# Mutational analysis of an antibody Fv against Drosophila Pdzd8

The target is PDZ domain-containing protein 8 (Pdzd8) from Drosophila melanogaster.

Target sequence (residues cited without a prefix): HQESLRRASALVSLNFVMQFLFHEFKNSNRVRKWFYRKLSIELDELISKTTTGKLLDKLTIKELELGDQFPDVKSLSVHNVELDKDEQRIENLDLLLDINYVGNFTTSIDADMVLGKKGSITLRVKQLSGMARLQFTRKPYTHWSISFLGDPELILDIESKYQGRQMQSNITNLISNQIRKAVRRKHTLPNYKLRYKP

Starting Fv (heavy chain H: and light chain L:, each numbered sequentially): VH: QVQLVQSGAEVKKPGASVKVSCKASGGTFSNYAIHWVRQAPGQGLEWIGYIIPLFGITYYNQKFKNRVTMTRDTSTSTAYMELSRLRSEDTAVYYCARGSYTDSGYEYFDYWGQGTTLTVSS VL: DIQMTQSPSSLSASVGDRVTITCKASQSVRYSGDSYMNWYQQKPGKAPKLLIYAASSLQSGVPSRFSGSGSGTDFTLTISPVQAEDFATYYCQQSYSDPYTFGAGTKLELK

Here is the predicted structure of the unmutated complex.
């Protein structure tokens, strides 16, 4: 009973510290540039890896707002720890996190299409929740990776425009479904892990 | 009233190609995915893939990826599916279907074409 | 790929009966509280017709004697009471992940 109270208190402290750091640094140029670079890489893959890329001349991130909250960690547990031969360094570390995000991350992306056509999408993340695996490993190189163990709960607000006019609700809903499927394909085990190198 | 009208029956030899059309009327064409589904004689339904006419985005079932091409002509509200290197196993009725989405983003096929019968025989 | 297992493969019924058709997905098709399961009716020589979407939502123009239930992996289509025009083949279909897949079908026949 005393051990579970200490673990609960540590988790509250962790969430408080992470929220504090988030609010102190969310508008820093370095943090914003890091997120712009990561999102730009994902957009470049979309253009180069799909037949849709032949219809797009350019995607431009017009807005990137990190929102008003950091993800809340509902639980954290160590799933696996492996040490090297000399037991001096962690070789592999698996953490399981139950996260809940309601911070309204927002991005706006403009598309310049062939024949001078223009589109835009504004996406806001209302909720992202699920059990995630955060893994540190030194093989094949030192990095962290994160993935969801199952499909996360993802609720999105999407506005979309084509040639300056608001798109109909069906096409906006279609875009939302495509984003959800992409998250499932790229960020949910066993399909894919997002790797992060410190 | 939304209606999908498909092109007529086709008879082809193995190794040939077929292009089936699906013309939409009575509603907005560009904003809805057009899916293609086939049904071999006495068999169930098999999903081939879709095209999103507004953007020209396509996704193909891996079973058909090297043999299927989907296109559209927004000026005529018509979607097309071309299947190449035909085999006798491709004998089936080919349907187009309109994908509609709920506010929560789940897709269902609310309108279907009448089907196009393809016979592949030597 | 998500496999959809329907049972029974066929059944016989009289007009006025209550019939139940089941569909089991090989993995959960539930996302954000909703299940990505649709039901279609197909009569011989005709295209499929949507009956139920999102597991339990009745399509416009479909009689209320059709109902859908279930969540996650286990789904049920119920017809009560069966009418003469209901003798057809019924398919479940998941729209959760690509490729979309259908059950093998359940043929409802007049007894």
């Amino acid at each position: 009973h005393q051990e579970s109270l200490r673990r609960a208190s540590a988790l509250v402290s962790l969430n408080f510290v992470m929220q504090f750091l988030f609010h102190e640094f969310k508008n820093s140029n370095r943090v914003r540039k890091w997120f712009y670079r990561k999102l730009s890489i994902e957009l470049d893959e979309l253009i180069s890896k799909t037949t849709t890329g032949k219809l797009l001349d350019k995607l431009t991130i017009k807005e990137l707002e990190l929102g008003d909250q950091f993800p809340d960690v509902k639980s954290l547990s160590v799933h696996n720890v492996e040490l090297d031969k000399d037991e001096q360094r962690i070789e592999n570390l698996d953490l399981l996190l139950d996260i809940n995000y309601v911070g309204n991350f927002t991005t706006s992306i403009d598309a310049d299409m062939v024949l001078g056509k223009k589109g835009s999408i504004t996406l806001r993340v209302k909720q992202l929740s699920g059990m995630a695996r955060l893994q540190f490993t030194r093989k094949p190189y030192t990095h962290w990776s994160i993935s969801f163990l199952g499909d996360p709960e993802l609720i999105l607000d999407i506005e979309s425009k084509y040639q300056g006019r608001q798109m109909q609700s069906n096409i906006t809903n279609l875009i939302s479904n495509q984003i959800r499927k992409a998250v499932r394909r790229k960020h949910t085990l066993p399909n894919y892990k997002l790797r992060y190198k410190p | 009233q939304v209606q999908l009208v498909q092109s007529g029956a086709e008879v082809k030899k193995p190794g040939a190609s077929v292009k089936v059309s699906c013309k939409a009327s009575g509603g907005t064409f560009s904003n809805y995915a057009i899916h293609w589904v086939r049904q071999a004689p006495g068999q169930g339904l098999e999903w081939i893939g879709y095209i999103i006419p507004l953007f020209g985005i396509t996704y193909y079932n891996q079973k058909f990826k090297n043999r299927v091409t989907m296109t559209r002509d927004t000026s005529t509200s018509t979607a097309y599916m071309e299947l190449s290197r035909l085999r006798s196993e491709d004998t089936a009725v080919y349907y187009c279907a309109r994908g509609s989405y709920t506010d929560s983003g789940y897709e269902y096929f609310d309108y279907w074409g009448q089907g196009t019968t393809l016979t592949v025989s030597s | 790929d998500i496999q959809m297992t329907q049972s029974p493969s066929s059944l016989s019924a009289s007009v006025g009966d209550r019939v139940t058709i089941t569909c089991k997905a090989s993995q959960s098709v539930r996302y954000s509280g909703d299940s990505y399961m649709n039901w279609y009716q197909q009569k011989p020589g005709k295209a499929p017709k949507l009956l139920i979407y999102a597991a339990s939502s009745l399509q416009s123009g479909v009689p209320s004697r059709f109902s859908g239930s279930g969540s996650g992996t286990d789904f049920t289509l119920t017809i009560s009471p069966v009418q003469a025009e209901d003798f057809a083949t019924y398919y479940c279909q998941q729209s959760y992940s690509d490729p979309y897949t259908f059950g093998a079908g359940t043929k409802l026949e007049l007894k």

All structures and binding outcomes are computed predictions, not measurements.

## 1. H:Y59G, H:D103S and L:R30S

For the H:Y59G/H:D103S/L:R30S variant, predicted binding remains as poor as for the starting baseline. The mutations remove a ring from CDR-H2 and charges from CDR-H3 and CDR-L1. Neither Fv docks reliably, so no contacts can be compared.

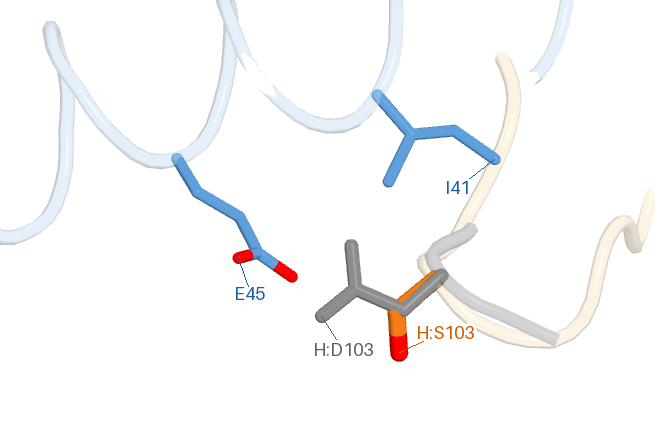
H:D103S near I41 and E45, with the earlier binder overlaid on the new pose (old side chain gray, new orange, target residues blue). In every panel, a dashed line is a polar contact in that particular model; the text goes by what most predictions agree on, which may be fewer bonds.

## 2. H:Y59G, H:T102S and L:R30S

In silico, H:Y59G/H:T102S/L:R30S should not alter affinity. This combination keeps the CDR-H3 aspartate and trims a methyl group from its neighbor, but the binding mode stays unresolved.

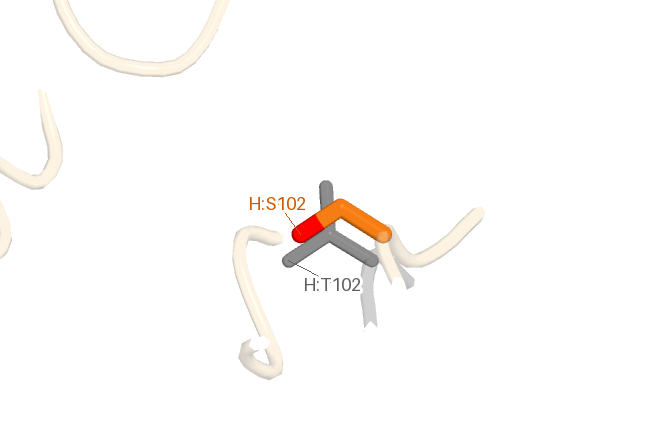
H:T102S, with the earlier binder overlaid on the new pose.

## 3. H:L54I and H:F55W

The H:L54I/H:F55W form is predicted to perform as poorly as the baseline. Shifting an aliphatic branch and enlarging a ring reshapes the hydrophobic tip of CDR-H2 without producing a credible complex.

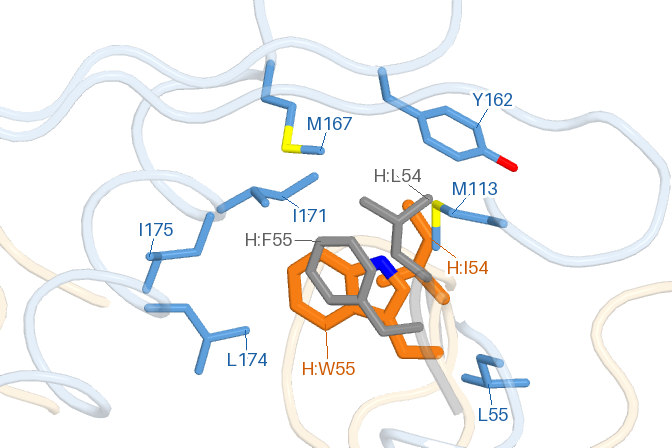
H:L54I and H:F55W among L55, M113, Y162, M167 and I171.

## 4. H:N31S and H:I57F

Swapping in H:N31S and H:I57F is expected to leave an equally poor binder. With a shorter polar residue in CDR-H1 and an extra ring in CDR-H2, placement on the target remains uncertain.

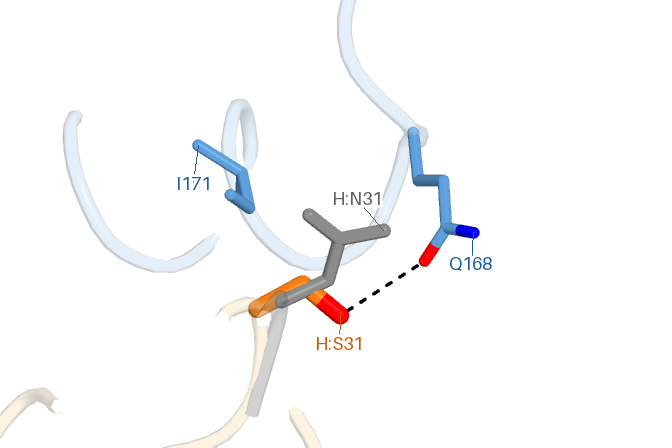
H:N31S beside Q168 and I171.

## 5. H:N31F and H:I52M

With H:N31F and H:I52M, the modelled interaction is no better or worse. An aromatic residue in CDR-H1 and a flexible one in CDR-H2 yield no dependable pose, and the starting Fv remains the baseline.

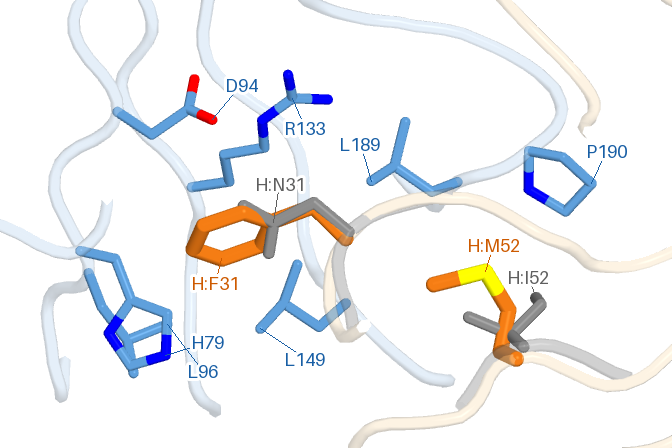
H:N31F and H:I52M near H79, L96, R133 and L149, with the earlier binder overlaid on the new pose.

## 6. H:L54M and H:Y59N

For the H:L54M/H:Y59N variant, predicted binding improves greatly, and it becomes the baseline. The previously unplaced Fv now adopts a defined pose. In CDR-H2, H:M54 grazes Y162 and I171, while H:N59 makes no lasting contact.

Unbranched methionine may fit this hydrophobic surface better than leucine, or losing the tyrosine may ease the approach. Such sparse contacts do not explain the size of the gain, and neither mutation is tested alone.

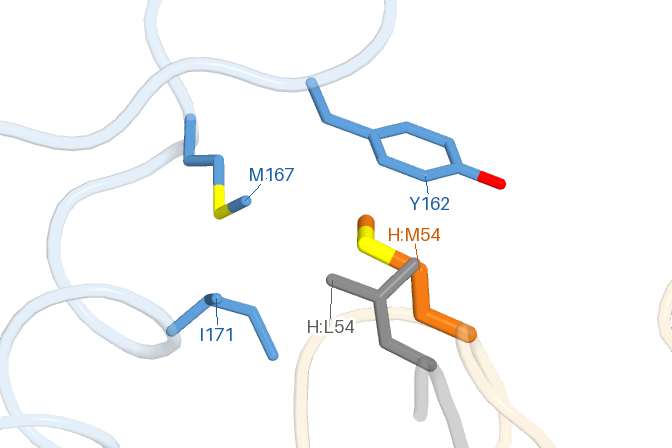
H:L54M beside Y162, M167 and I171.

## 7. H:N31S and H:N59Y

In silico, H:N31S/H:N59Y should lower affinity, so the baseline stands. In CDR-H1, serine keeps the asparagine's hydrogen bonds to Q168 and N170 but no longer reaches I171. The restored H:Y59 only brushes R185.

H:T28 gains a hydrogen bond to Q168, while H:F55 loses Y162, H:I57 loses L55 and L:R30 loses its packing against D151. Reduced hydrophobic contact may explain the decline, though either mutation could be responsible.

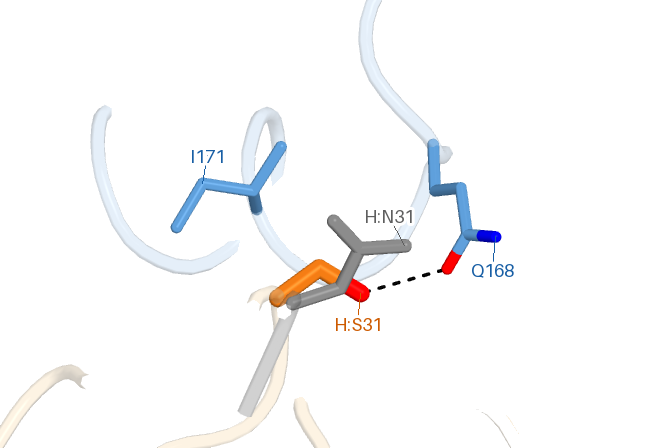
H:N31S with neighboring Q168 and I171.

## 8. H:S104Q and L:Y31H

The H:S104Q/L:Y31H form is predicted to perform worse than the baseline and is dropped. In CDR-L1, L:Y31 lies against P152, R184 and T188 and hydrogen-bonds to the R184 backbone. Histidine instead bonds to D151 and the backbones of P152 and L154. In CDR-H3, H:Q104 replaces faint contacts with a backbone hydrogen bond to R180.

The salt bridges from L:R30 to D151 and from L:D34 to R180 disappear. The new hydrogen bonds apparently do not repay the loss of these charge pairs and the tyrosine's contacts.

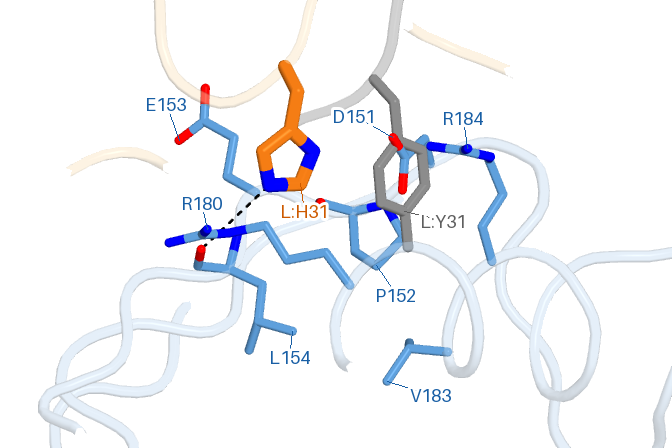
L:Y31H among D151, P152, L154, R180 and R184.

## 9. H:N59G, H:D103S and L:R30S

Swapping in H:N59G, H:D103S and L:R30S is expected to leave a far weaker binder, and none is retained. The defined pose is lost. In the baseline, H:N59 has no stable partner and H:D103 only skims N173, whereas L:R30 forms a salt bridge with D151. Removing that bridge is a plausible cause, although the heavy-chain mutations could also disturb their loops.

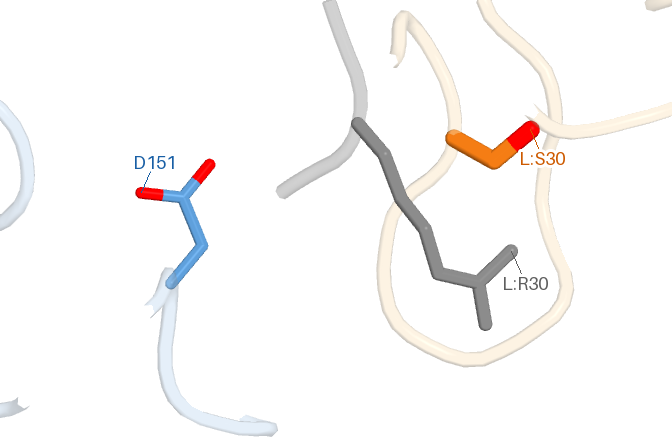
L:R30S beside D151.

## 10. L:Y31W and L:S97D

Due to L:Y31W and L:S97D, the modelled interaction is greatly reinforced, giving a new baseline. Tryptophan keeps the tyrosine's packing against P152, R184 and T188, extends to L154, R180 and V183, and hydrogen-bonds to T188. In CDR-L3, aspartate replaces an unengaged serine and forms a salt bridge with R185.

The broad indole probably suits the nonpolar residues and arginine stems here, while the carboxylate complements a basic helix. Their shares cannot be separated. Elsewhere, H:S100 bonds to N170 and L:Y36 to R184, although H:F55 releases Y162 and H:I57 releases L55.

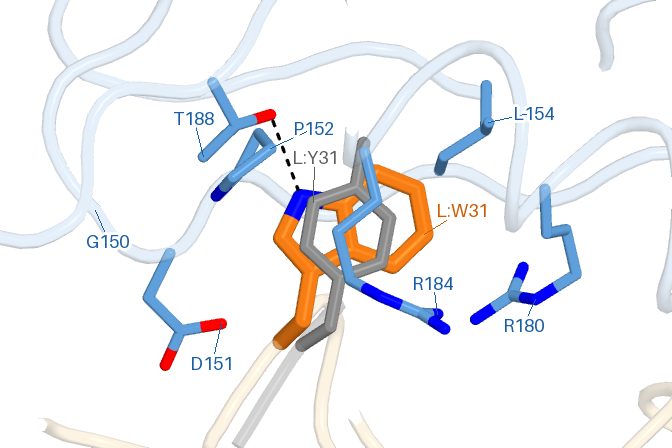
L:Y31W among P152, L154, R180, R184 and T188.

## 11. H:F55W and L:W31F

For the H:F55W/L:W31F variant, predicted binding persists roughly unchanged, and the baseline is kept. Where H:F55 meets only I171, tryptophan also covers M113, Y162 and M167. Conversely, the smaller L:F31 gives up V183 and T188, while gaining a backbone hydrogen bond to D151. Hydrogen bonds from H:S100 to N170 and L:S32 to R180 also lapse. Gains and losses may cancel, or both mutations may be nearly neutral.

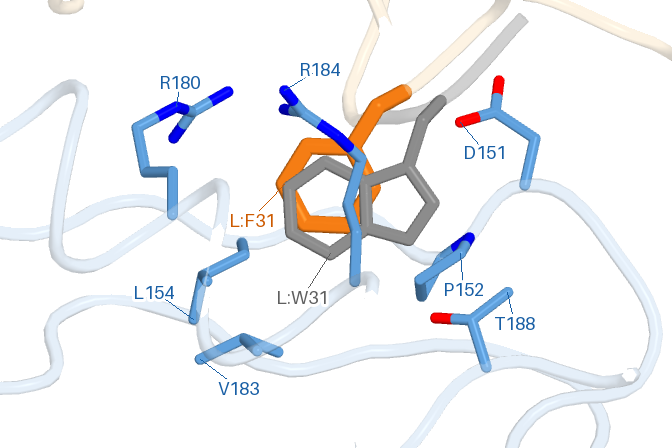
L:W31F among P152, L154, V183, R184 and T188.

## 12. H:T58H, H:Y101M and H:G105H

In silico, H:T58H/H:Y101M/H:G105H should lower affinity sharply, and the variant is discarded. It no longer docks convincingly. In the baseline CDR-H3, H:Y101 rests on N173, L174 and N177, and the backbones of H:Y101 and H:G105 bond to N170 and N177, respectively. H:T58 in CDR-H2 scarcely reaches T51.

Losing the ring or adding bulk at the glycine could unseat CDR-H3 from the target helix, but the cause is not isolated.

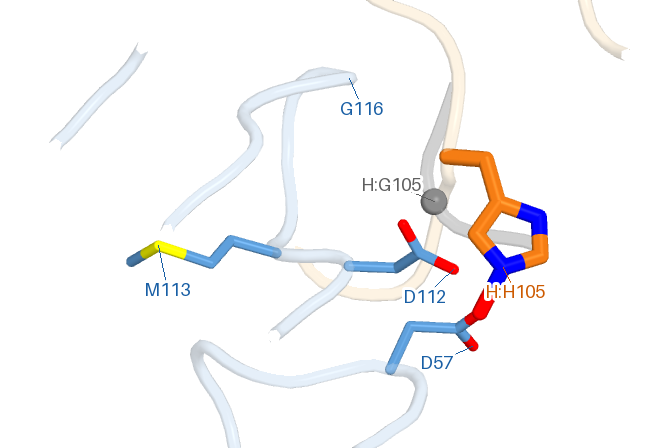
H:G105H near D57, D112, M113 and G116, with the earlier binder overlaid on the new pose.

## 13. H:I57F

The H:I57F form is predicted to perform slightly better than the baseline and replaces it. Isoleucine contacts only T52, whereas phenylalanine also reaches L55 and L56, and nearby H:F55 regains Y162. The larger ring probably buries more hydrophobic surface. The same mutation brings no benefit in variant 4, where it accompanies H:N31S in an Fv lacking a settled pose.

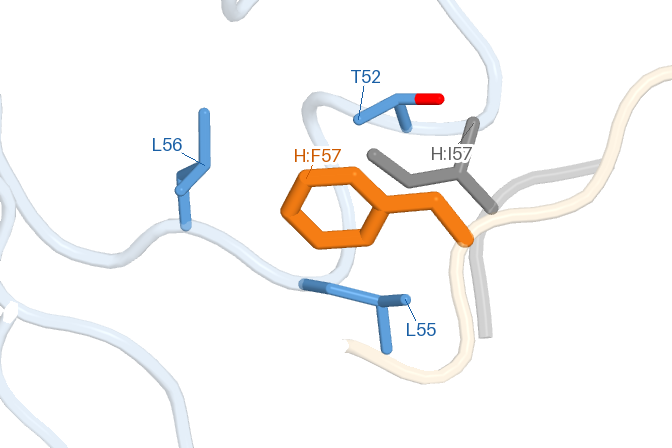
H:I57F beside T52, L55 and L56.

## 14. L:S32N and L:S95Y

Swapping in L:S32N and L:S95Y is expected to leave a weaker binder, so neither is kept. In CDR-L1, L:S32 hydrogen-bonds to D151 and P152 through its backbone, and to L154 and R180 through its hydroxyl. Asparagine merely leans on E153. In CDR-L3, L:Y95 exchanges a marginal R184 contact for a backbone hydrogen bond to K181.

Heavy-chain hydrogen bonds are both gained and lost. The dismantled serine network is a likely cost, although the tyrosine may contribute.

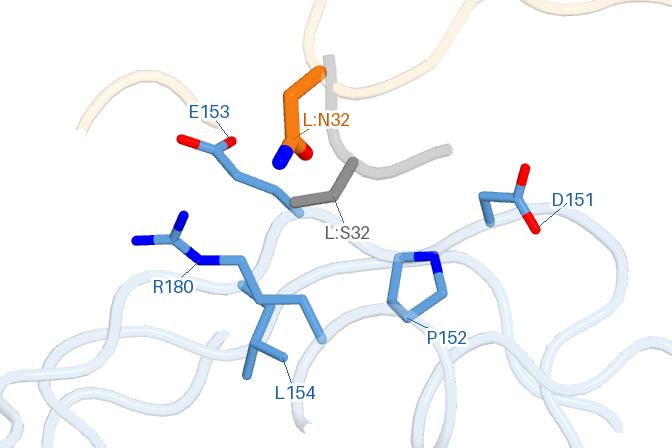
L:S32N among D151, P152, E153, L154 and R180.

## Final design and target preferences

The best design is variant 13, carrying H:L54M, H:I57F, H:Y59N, L:Y31W and L:S97D. It has a well-defined modelled interface and is predicted to bind far better than the starting Fv.

Final sequence: VH: QVQLVQSGAEVKKPGASVKVSCKASGGTFSNYAIHWVRQAPGQGLEWIGYIIPMFGFTNYNQKFKNRVTMTRDTSTSTAYMELSRLRSEDTAVYYCARGSYTDSGYEYFDYWGQGTTLTVSS VL: DIQMTQSPSSLSASVGDRVTITCKASQSVRWSGDSYMNWYQQKPGKAPKLLIYAASSLQSGVPSRFSGSGSGTDFTLTISPVQAEDFATYYCQQSYDDPYTFGAGTKLELK

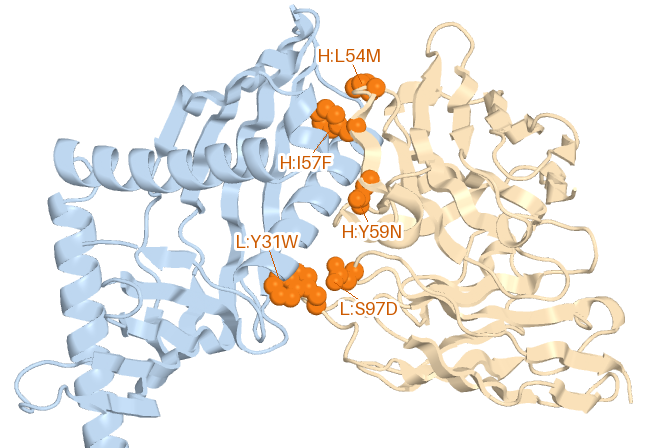
The final complex, with the target pale blue, the binder pale orange and mutated side chains as orange spheres.

The predictions favor a hydrophobic CDR-H2, with H:M54 and H:F55 against Y162 and I171, and aromatic H:F57 against L55 and L56. Asparagine at H:59 accompanies the better designs without evident contact. Around Q168, N170, N173 and N177, the favored designs supply hydrogen bonds from polar H:N31 and H:S100 and from the CDR-H3 backbone, retaining aromatic H:Y101 and compact H:G105.

In the light chain, the predictions favor a large aromatic at L:31, a small hydroxyl side chain at L:32, and complementary charges: L:R30 opposite D151, L:D97 opposite R185, and L:D98 opposite K181 and R185. They disfavor variants that remove the L:R30 charge, place histidine at L:31, enlarge L:S32, replace H:Y101 and H:G105, or pair H:S31 with H:Y59, although each caution rests on mutations tested in combination.